Substitutions in a nanobody modelled against a YdbL family protein

The target is a YdbL family protein from Oceanospirillaceae, possibly a single domain of it: MIKYALKTVMKPFILLTLMFSLANTAWALSLDEAKSQGLVGELSNGYLGLVKNGNAAVKNLVDDINRKRRAAYAAKAKKAGVELKIIEIRIGERLQERANKGEYVQRSNGQWQQK

The starting nanobody, numbered sequentially along its chain, is: EVQLVESGGGLVQPGGSLRLSCAASGFTITSYTMAWFRQAPGKEREGVSGIDPEIDVAYYADSVKGRFTISSDNAKNTVYLQMNSLRPEDTAVYYCARQPRKSLGGSFSPANAYWGKGTLVTVSS

Backbone model:
């Protein structure tokens, strides 16, 4: 029965890899879902913030999107010849204004408000 | 009825350029996030670039950043993808997609998307 343990180790590794791939796909959280669940909301500066303590997946989603948003805002500011902060504030105001009913926006005083 | 009509695909040599167009009808693109996806043979459809046409904010997959540029002409209700420095691995059917507006900067999720028919891009000698 000792020989059985060595061969079993390789099979669980392959199975775990398959399950990990499928589980990751099934558990991936979209921005739409995170907003609908009240986990994230729009800050006044054009970036996402955590409304509640989120798990690692929610935090990673916010960080990834904010990185992409900052790159997009920086490119837009460079093209327009304005400071990045100007773009961030203008976009932030618009994103909060157009947020759907039930989504969260953060007021300038730091309080979260549900639309 | 909602329609997305892609055009501008074709055969191009490595290092070349193509410009794709997506003419939208049945809705106004400024009410949505618009995106380009691509699907190579035997692979899953993957996100390439997205734009919020109302605020003119664009984002890109890492694999195309610096080479591809998404843009819109809101008066023509049309989205464009300028593809430069093309590589053989860019060979795919390219799809225009309408996504929910609240997806700005989000992952390129195929959920809740409305799809065009696609246009073939082949990068080969």
């Amino acid at each position: 029965m000792i020989k059985y343990a060595l061969k079993t180790v390789m099979k669980p590794f392959i199975l775990l890899t398959l399950m990990f791939s499928l589980a990751n796909t099934a558990w991936a959280l979209s921005l739409d879902e995170a907003k609908s669940q009240g986990l994230v909301g729009e800050l006044s500066n054009g970036y996402l913030g955590l409304v509640k303590n989120g798990n690692a997946a929610v935090k990673n989603l916010v960080d990834d999107i904010n990185r992409k948003r900052r790159a997009a805002y920086a490119a837009k500011a460079k093209k327009a010849g304005v400071e990045l902060k100007i773009i961030e504030i203008r976009i932030g105001e618009r994103l909060q204004e157009r947020a759907n009913k039930g989504e969260y926006v953060q007021r300038s005083n730091g309080q979260w408000q549900q639309k | 009825e909602v329609q997305l009509v892609e055009s501008g695909g074709g055969l191009v040599q490595p290092g070349g350029s193509l410009r794709l167009s997506c003419a939208a009808s049945g809705f106004t693109i400024t009410s949505y996030t618009m995106a380009w996806f691509r699907q190579a043979p035997g692979k899953e459809r993957e996100g390439v670039s997205g734009i919020d046409p109302e605020i003119d904010v664009a984002y890109y997959a890492d694999s195309v950043k610096g080479r591809f540029t998404i843009s819109s002409d809101n008066a023509k209700n049309t989205v464009y993808l300028q593809m430069n420095s093309l590589r053989p691995e860019d060979t795919a059917v390219y799809y225009c997609a309408r996504q929910p507006r609240k997806s700005l900067g989000g992952s390129f999720s195929p959920a809740n998307a409305y799809w065009g028919k696609g246009t073939l891009v082949t990068v080969s000698s």

All structures and effects described here come from computation, and none has been measured by experiment.

Trial 1 makes the substitution I55Y in CDR2 of the nanobody, and the variant ranks worse than the starting design. Like isoleucine, tyrosine lies against target residues I91 and R94 and forms a backbone hydrogen bond with K76. Nearby, the binder's E54 gains contact with target R98, but its D52 loses a salt bridge to that arginine and its D56 a backbone hydrogen bond with K76. The bulky ring may be unsettling its neighbours.

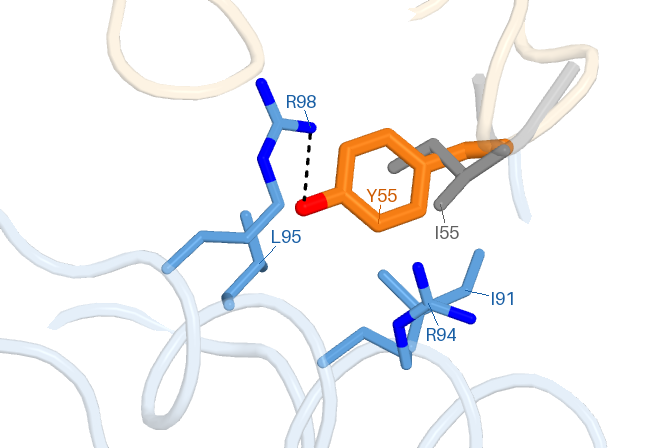
I55Y is shown with target residues I91, R94, L95 and R98, with the old side chain in gray, the new one in orange and the target's residues in blue. The close-ups each come from a single predicted structure, whose polar contacts are dashed; only those that persist from model to model count as bonds in the text.

Trial 2 tries D52K, also in CDR2, and the predicted effect is strongly negative. The aspartate forms a salt bridge with target R98, whereas with lysine the model cannot place the nanobody reliably. A likely reason is that reversing the charge turns attraction to the arginine into repulsion.

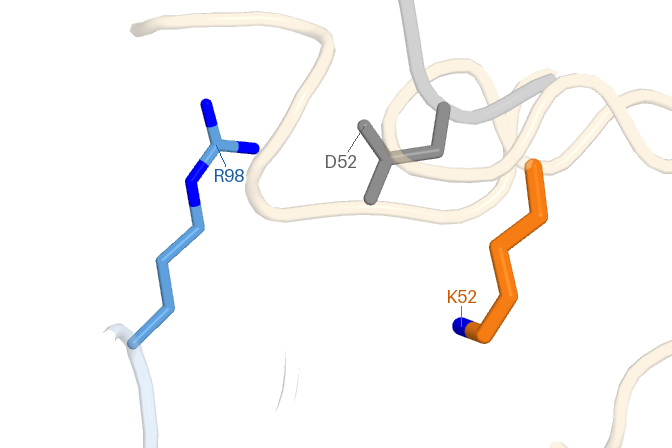
D52K is shown with target residue R98.

In trial 3, R101K in CDR3 leaves the ranking essentially unchanged, so the starting design remains the current lead. The arginine rests against target R98, close to the like charges of both R94 and R98. Lysine keeps the contact with R98 and is near only that charge, while the binder's Y59 gains contact with target R69. The two long, basic side chains appear interchangeable here.

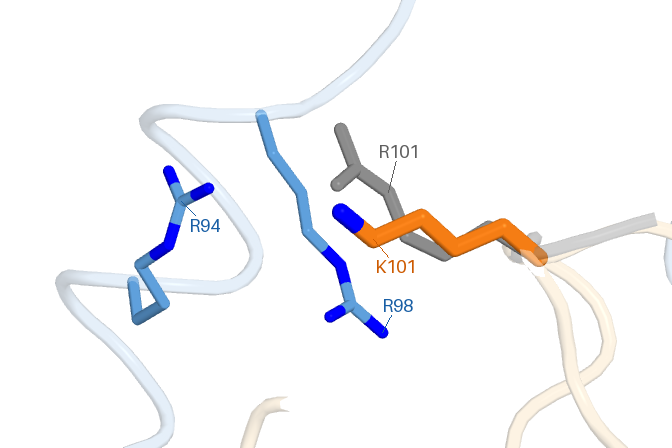
R101K is shown with target residues R94 and R98.

Trial 4 introduces G105K in CDR3, which makes the nanobody much less likely to bind, by the model. The glycine only grazes target I65 and K68, and the lysine variant has no dependable modelled position. With K68 and R69 on this target helix, an added positive charge is plausibly unwelcome.

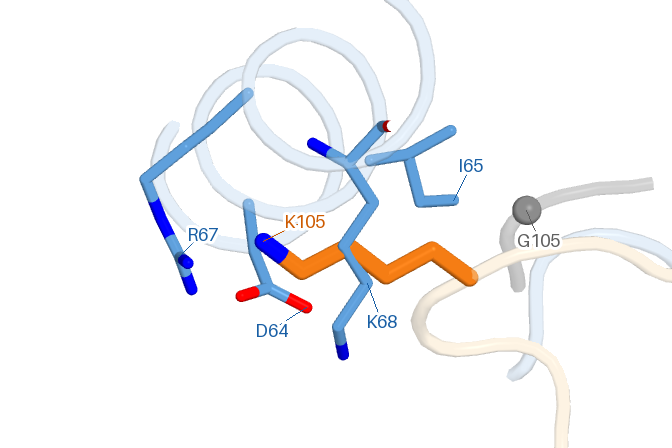
G105K is shown with target residues D64, I65, R67 and K68, with the variant laid onto the earlier design's pose.

Trial 5 tests R101Y, and the variant ranks far worse. Arginine's contact with target R98 gives way to a complex too uncertain to interpret. Since lysine is tolerated, a rigid ring may fit poorly where a flexible chain lies, although no contacts are available to confirm this.

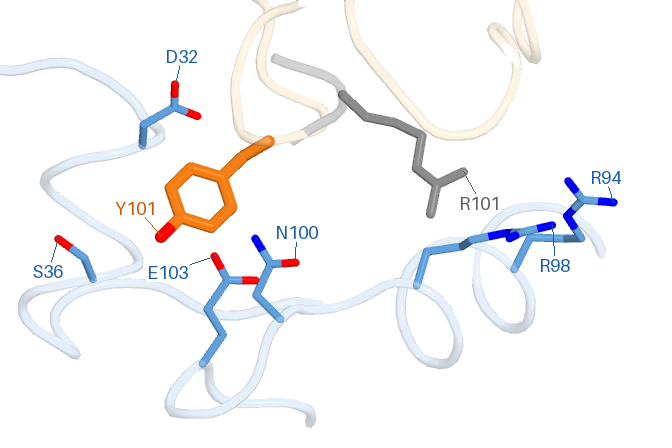
R101Y is shown with target residues D32, S36, R94, R98, N100 and E103.

In trial 6, R101E is expected to hurt. An acid might seem a natural partner for target R94 and R98, but the glutamate pairs with neither. It gives up the contact with R98 and settles against target D32, exchanging one like-charge pairing for another. With both acidic and basic groups within reach, reversing the charge apparently solves nothing.

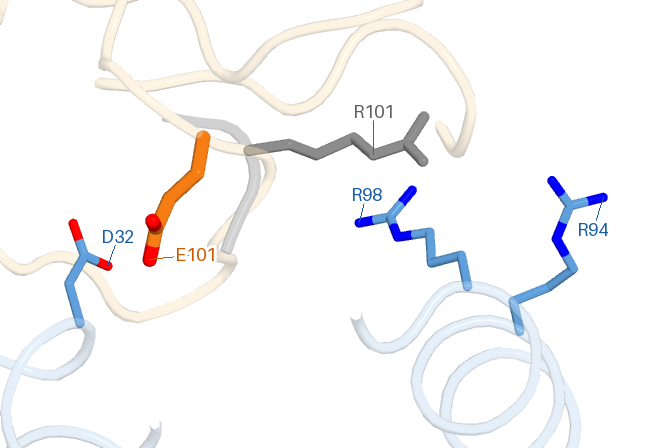
R101E is shown with target residues D32, R94 and R98.

Trial 7 makes G105E, and the predicted effect is positive. Where glycine hardly reaches the target, glutamate lies against its L31 and I65. The methylene groups can cover these nonpolar residues, and the negative charge probably suits the basic surroundings better than lysine's positive one, although no salt bridge appears. The G105E variant becomes the current lead.

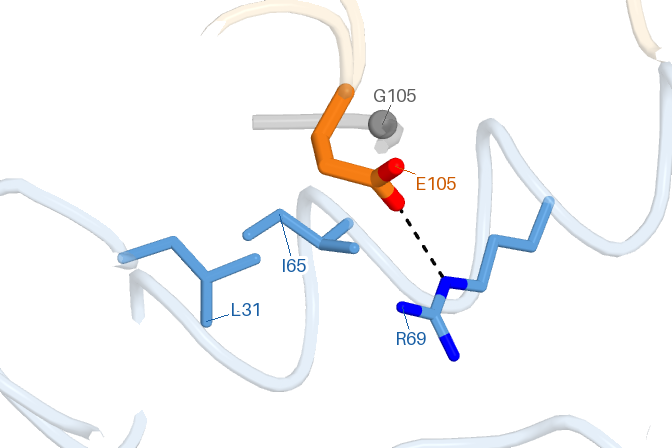
G105E is shown with target residues L31, I65 and R69.

Trial 8 adds I55Q to the current lead and is predicted to destabilize the complex greatly. Glutamine still touches target I91 and R94 and makes a backbone hydrogen bond with K76, but the nanobody shifts. Binder residues Y59 and E105 pick up contacts with target R69, and binder D62 forms a salt bridge with R67, while E105 leaves L31 and I65. A polar amide seems a poor replacement for a hydrophobic anchor.

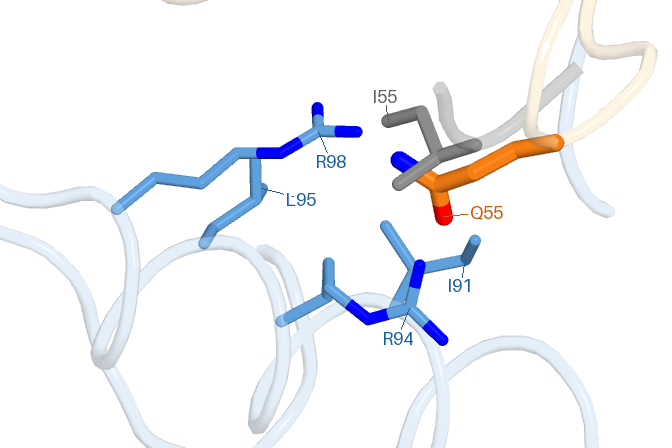
I55Q is shown with target residues I91, R94, L95 and R98.

In trial 9, the CDR2 substitution Y59L ranks far worse than the current lead. Tyrosine spans target K68 and A72, which lie a helical turn apart, whereas leucine reaches only K68. Hydrophobic character alone is apparently insufficient, and the length and flat face of the ring may be what counts.

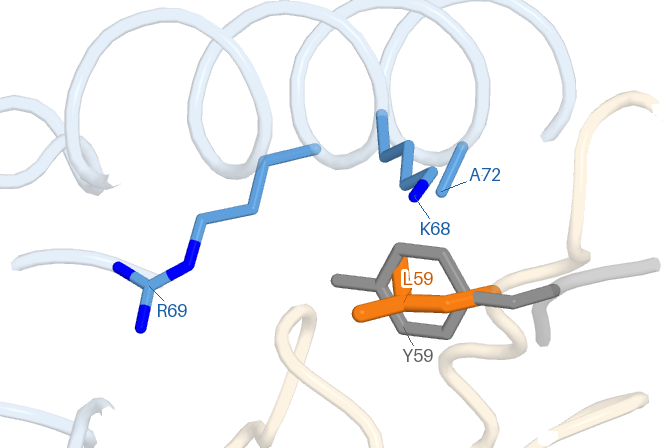
Y59L is shown with target residues K68, R69 and A72.

Trial 10 tries I55L, which is predicted to stabilize the complex. Isoleucine contacts target I91 and R94, while leucine lies against R94, L95 and R98 and makes a backbone hydrogen bond with K76. Branching one carbon farther from the backbone probably lets it fit better between L95 and the aliphatic stems of the arginines. I55L joins G105E in the current lead.

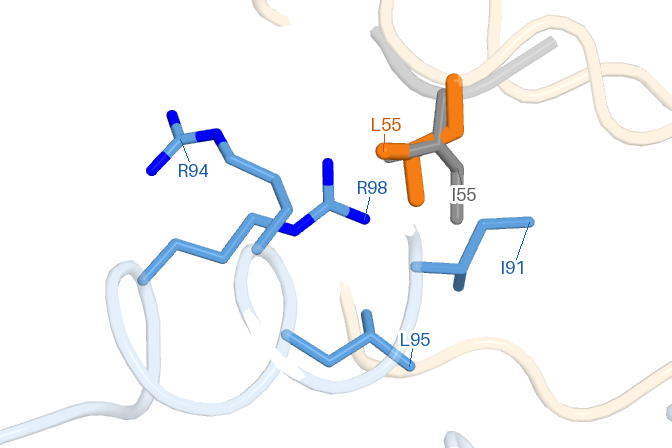
I55L is shown with target residues I91, R94, L95 and R98.

Trial 11 makes L104V in CDR3, and this is expected to hurt badly. Leucine nestles against target R69, Y73 and L95 and forms a backbone hydrogen bond with R69. Valine retains none of this and merely brushes R98, and the binder's E105 also loses contact with target L31. The shorter side chain seems unable to reach into the site that leucine fills.

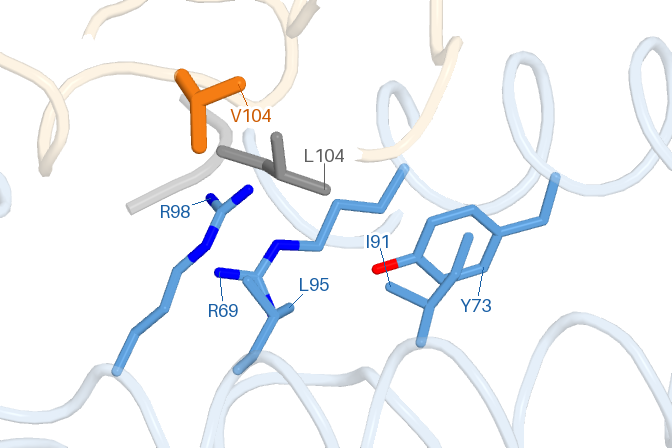
L104V is shown with target residues R69, Y73, I91, L95 and R98.

With Y59Q, in trial 12, the model finds the nanobody far less likely to bind. Glutamine scarcely meets target K68 and loses tyrosine's contact with A72. The change spreads to CDR3, where L104 loses its hydrogen bond with target R69 and its packing against R69 and L95, although E105 gains a salt bridge with R69. Taken with Y59L, this suggests that the ring helps to seat the nanobody on the helix.

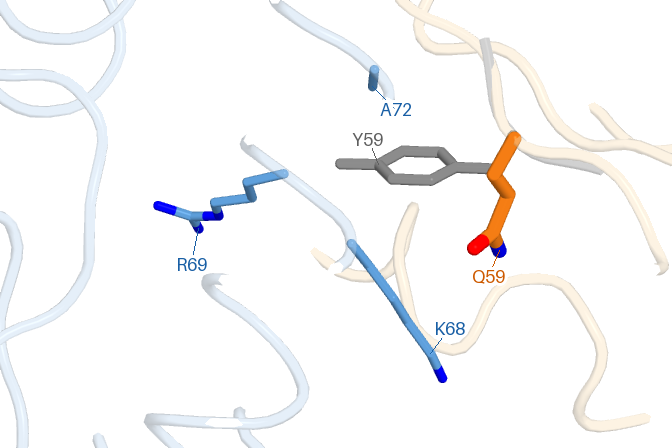
Y59Q is shown with target residues K68, R69 and A72.

Trial 13 introduces S103D in CDR3, and the variant ranks better. Serine's hydrogen bond to target K35 becomes a salt bridge, and the aspartate adds a backbone hydrogen bond with target R69. These gains apparently outweigh its nearness to the like charge of the target's own E103. The current lead now carries I55L, S103D and G105E.

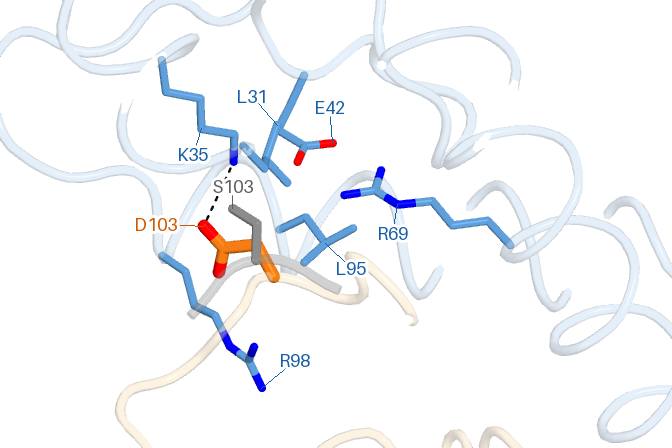
S103D is shown with target residues L31, K35, E42, R69, L95 and R98.

In trial 14, the predicted effect of E105R is large and negative. In the current lead, glutamate lies against target L31 and I65 and accepts a hydrogen bond from the backbone of L31. Arginine cannot act as that acceptor and only skims I65 and K68, while the binder's L55 loses contact with target L95. As with lysine, a positive charge seems ill suited to this position.

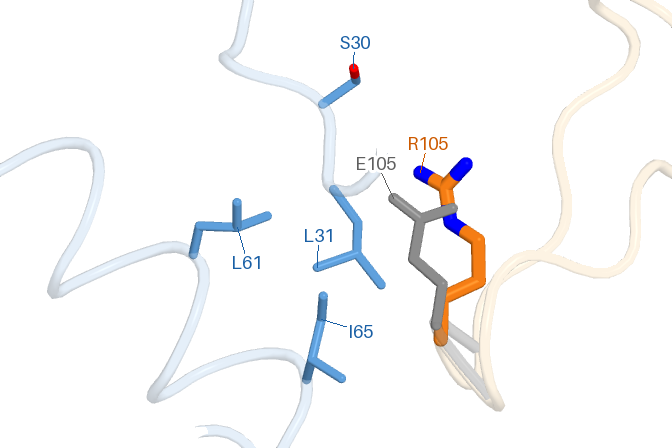
E105R is shown with target residues S30, L31, L61 and I65.

Trial 15 tests E105Y, which is predicted to destabilize the complex. Tyrosine abandons glutamate's contacts with target L31 and I65 for R69 and Y73, and the nanobody moves. The binder's L104 now touches target L31, but its L55 parts from L95 and its Y59 from K68 and A72. The ring finds a surface of its own, apparently at the expense of the established fit.

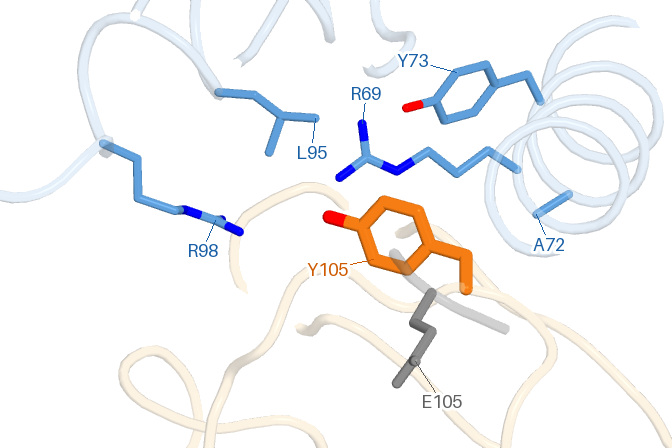
E105Y is shown with target residues R69, A72, Y73, L95 and R98, with the old binder laid onto the new pose.

Trial 16 makes L55E, and the variant ranks far below the current lead. Glutamate keeps the backbone hydrogen bond with target K76 and forms a salt bridge with R94, but loses leucine's packing along I91, R94, L95 and R98. Elsewhere, binder D56 switches its salt bridge from target K76 to K79, and binder V57 and D62 gain contacts with K76 and R67, respectively. The binder's Y59 leaves target K68, and its D103 loses the bond with R69. As with glutamine, new polar contacts do not seem to repay the loss of a hydrophobic side chain.

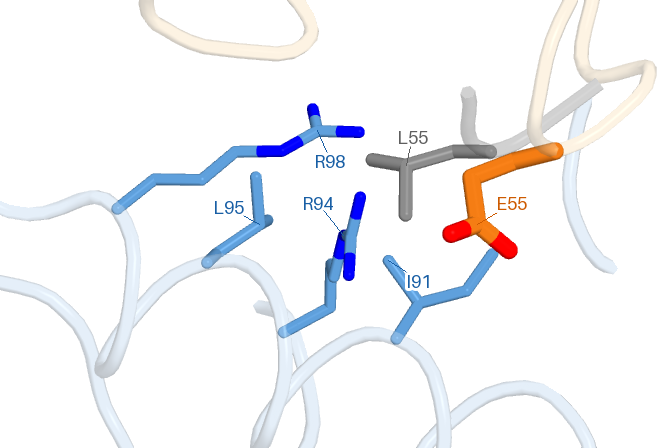
L55E is shown with target residues I91, R94, L95 and R98.

In trial 17, V57W in CDR2 is expected to hurt. Valine sits at the fringe of target A72, K76 and I91, whereas tryptophan presses against R69, A72 and Y73. However, the binder's Y59 loses K68 and A72, and its L55 loses R98. The large ring probably competes for space with neighbours that already fit well.

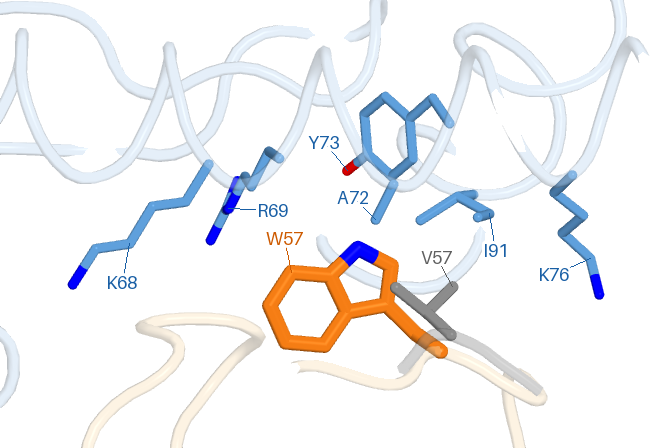
V57W is shown with target residues K68, R69, A72, Y73, K76 and I91.

Trial 18 tries L104S, which makes binding much less likely, by the model. Leucine's contacts with target R69, Y73 and L95 disappear, serine finds no lasting partner, and the nanobody shifts. The binder's D103 loses its bonds with target K35 and R69, although its E105 gains a salt bridge with R69. Together with L104V, this points to leucine as an anchor that also positions the surrounding loop.

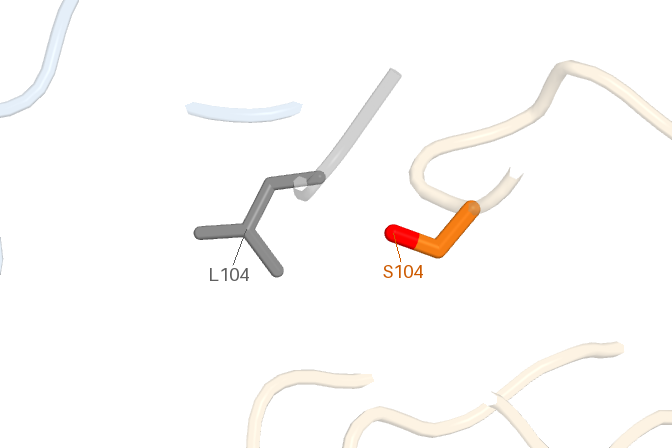
L104S is shown with the old binder laid onto the new pose, and no target residue is close enough to be drawn.

The best design overall combines I55L, S103D and G105E. It ranks far better than the starting nanobody, and its interface is predicted with confidence.

Its sequence is: EVQLVESGGGLVQPGGSLRLSCAASGFTITSYTMAWFRQAPGKEREGVSGIDPELDVAYYADSVKGRFTISSDNAKNTVYLQMNSLRPEDTAVYYCARQPRKDLEGSFSPANAYWGKGTLVTVSS

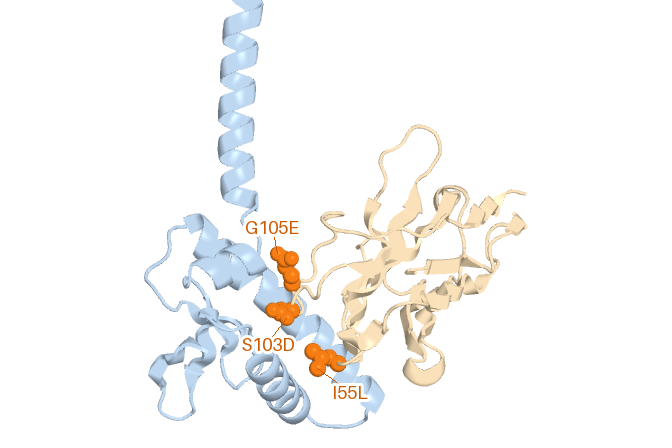
The whole final complex is shown with the target in pale blue, the binder in pale orange and the side chains that differ from the start as orange spheres.

Against this target, the predictions favor well-fitted hydrophobic side chains surrounded by acidic ones. Leucine is preferred at binder position 55, along the target helix bearing I91, R94, L95 and R98, and at position 104, against target R69, Y73 and L95. Tyrosine at binder position 59 spans target K68 and A72. Around these, the binder's D52 and E54 pair with target R98, E54 also with R94, D56 with K76, and D103 with K35, although E54 and D56 are not themselves varied. Glutamate at binder position 105 covers target L31 and I65 and bonds to the L31 backbone.

The predictions disfavor positive charge at binder positions 52 and 105, polar side chains at 55, smaller ones at 59 and 104, and added aromatic bulk at 55, 57, 101 and 105. Acids are not favored everywhere, since position 55 does better with leucine and position 101 with arginine or lysine. On this largely basic surface, a new salt bridge is expected to help when it leaves the hydrophobic anchors in place.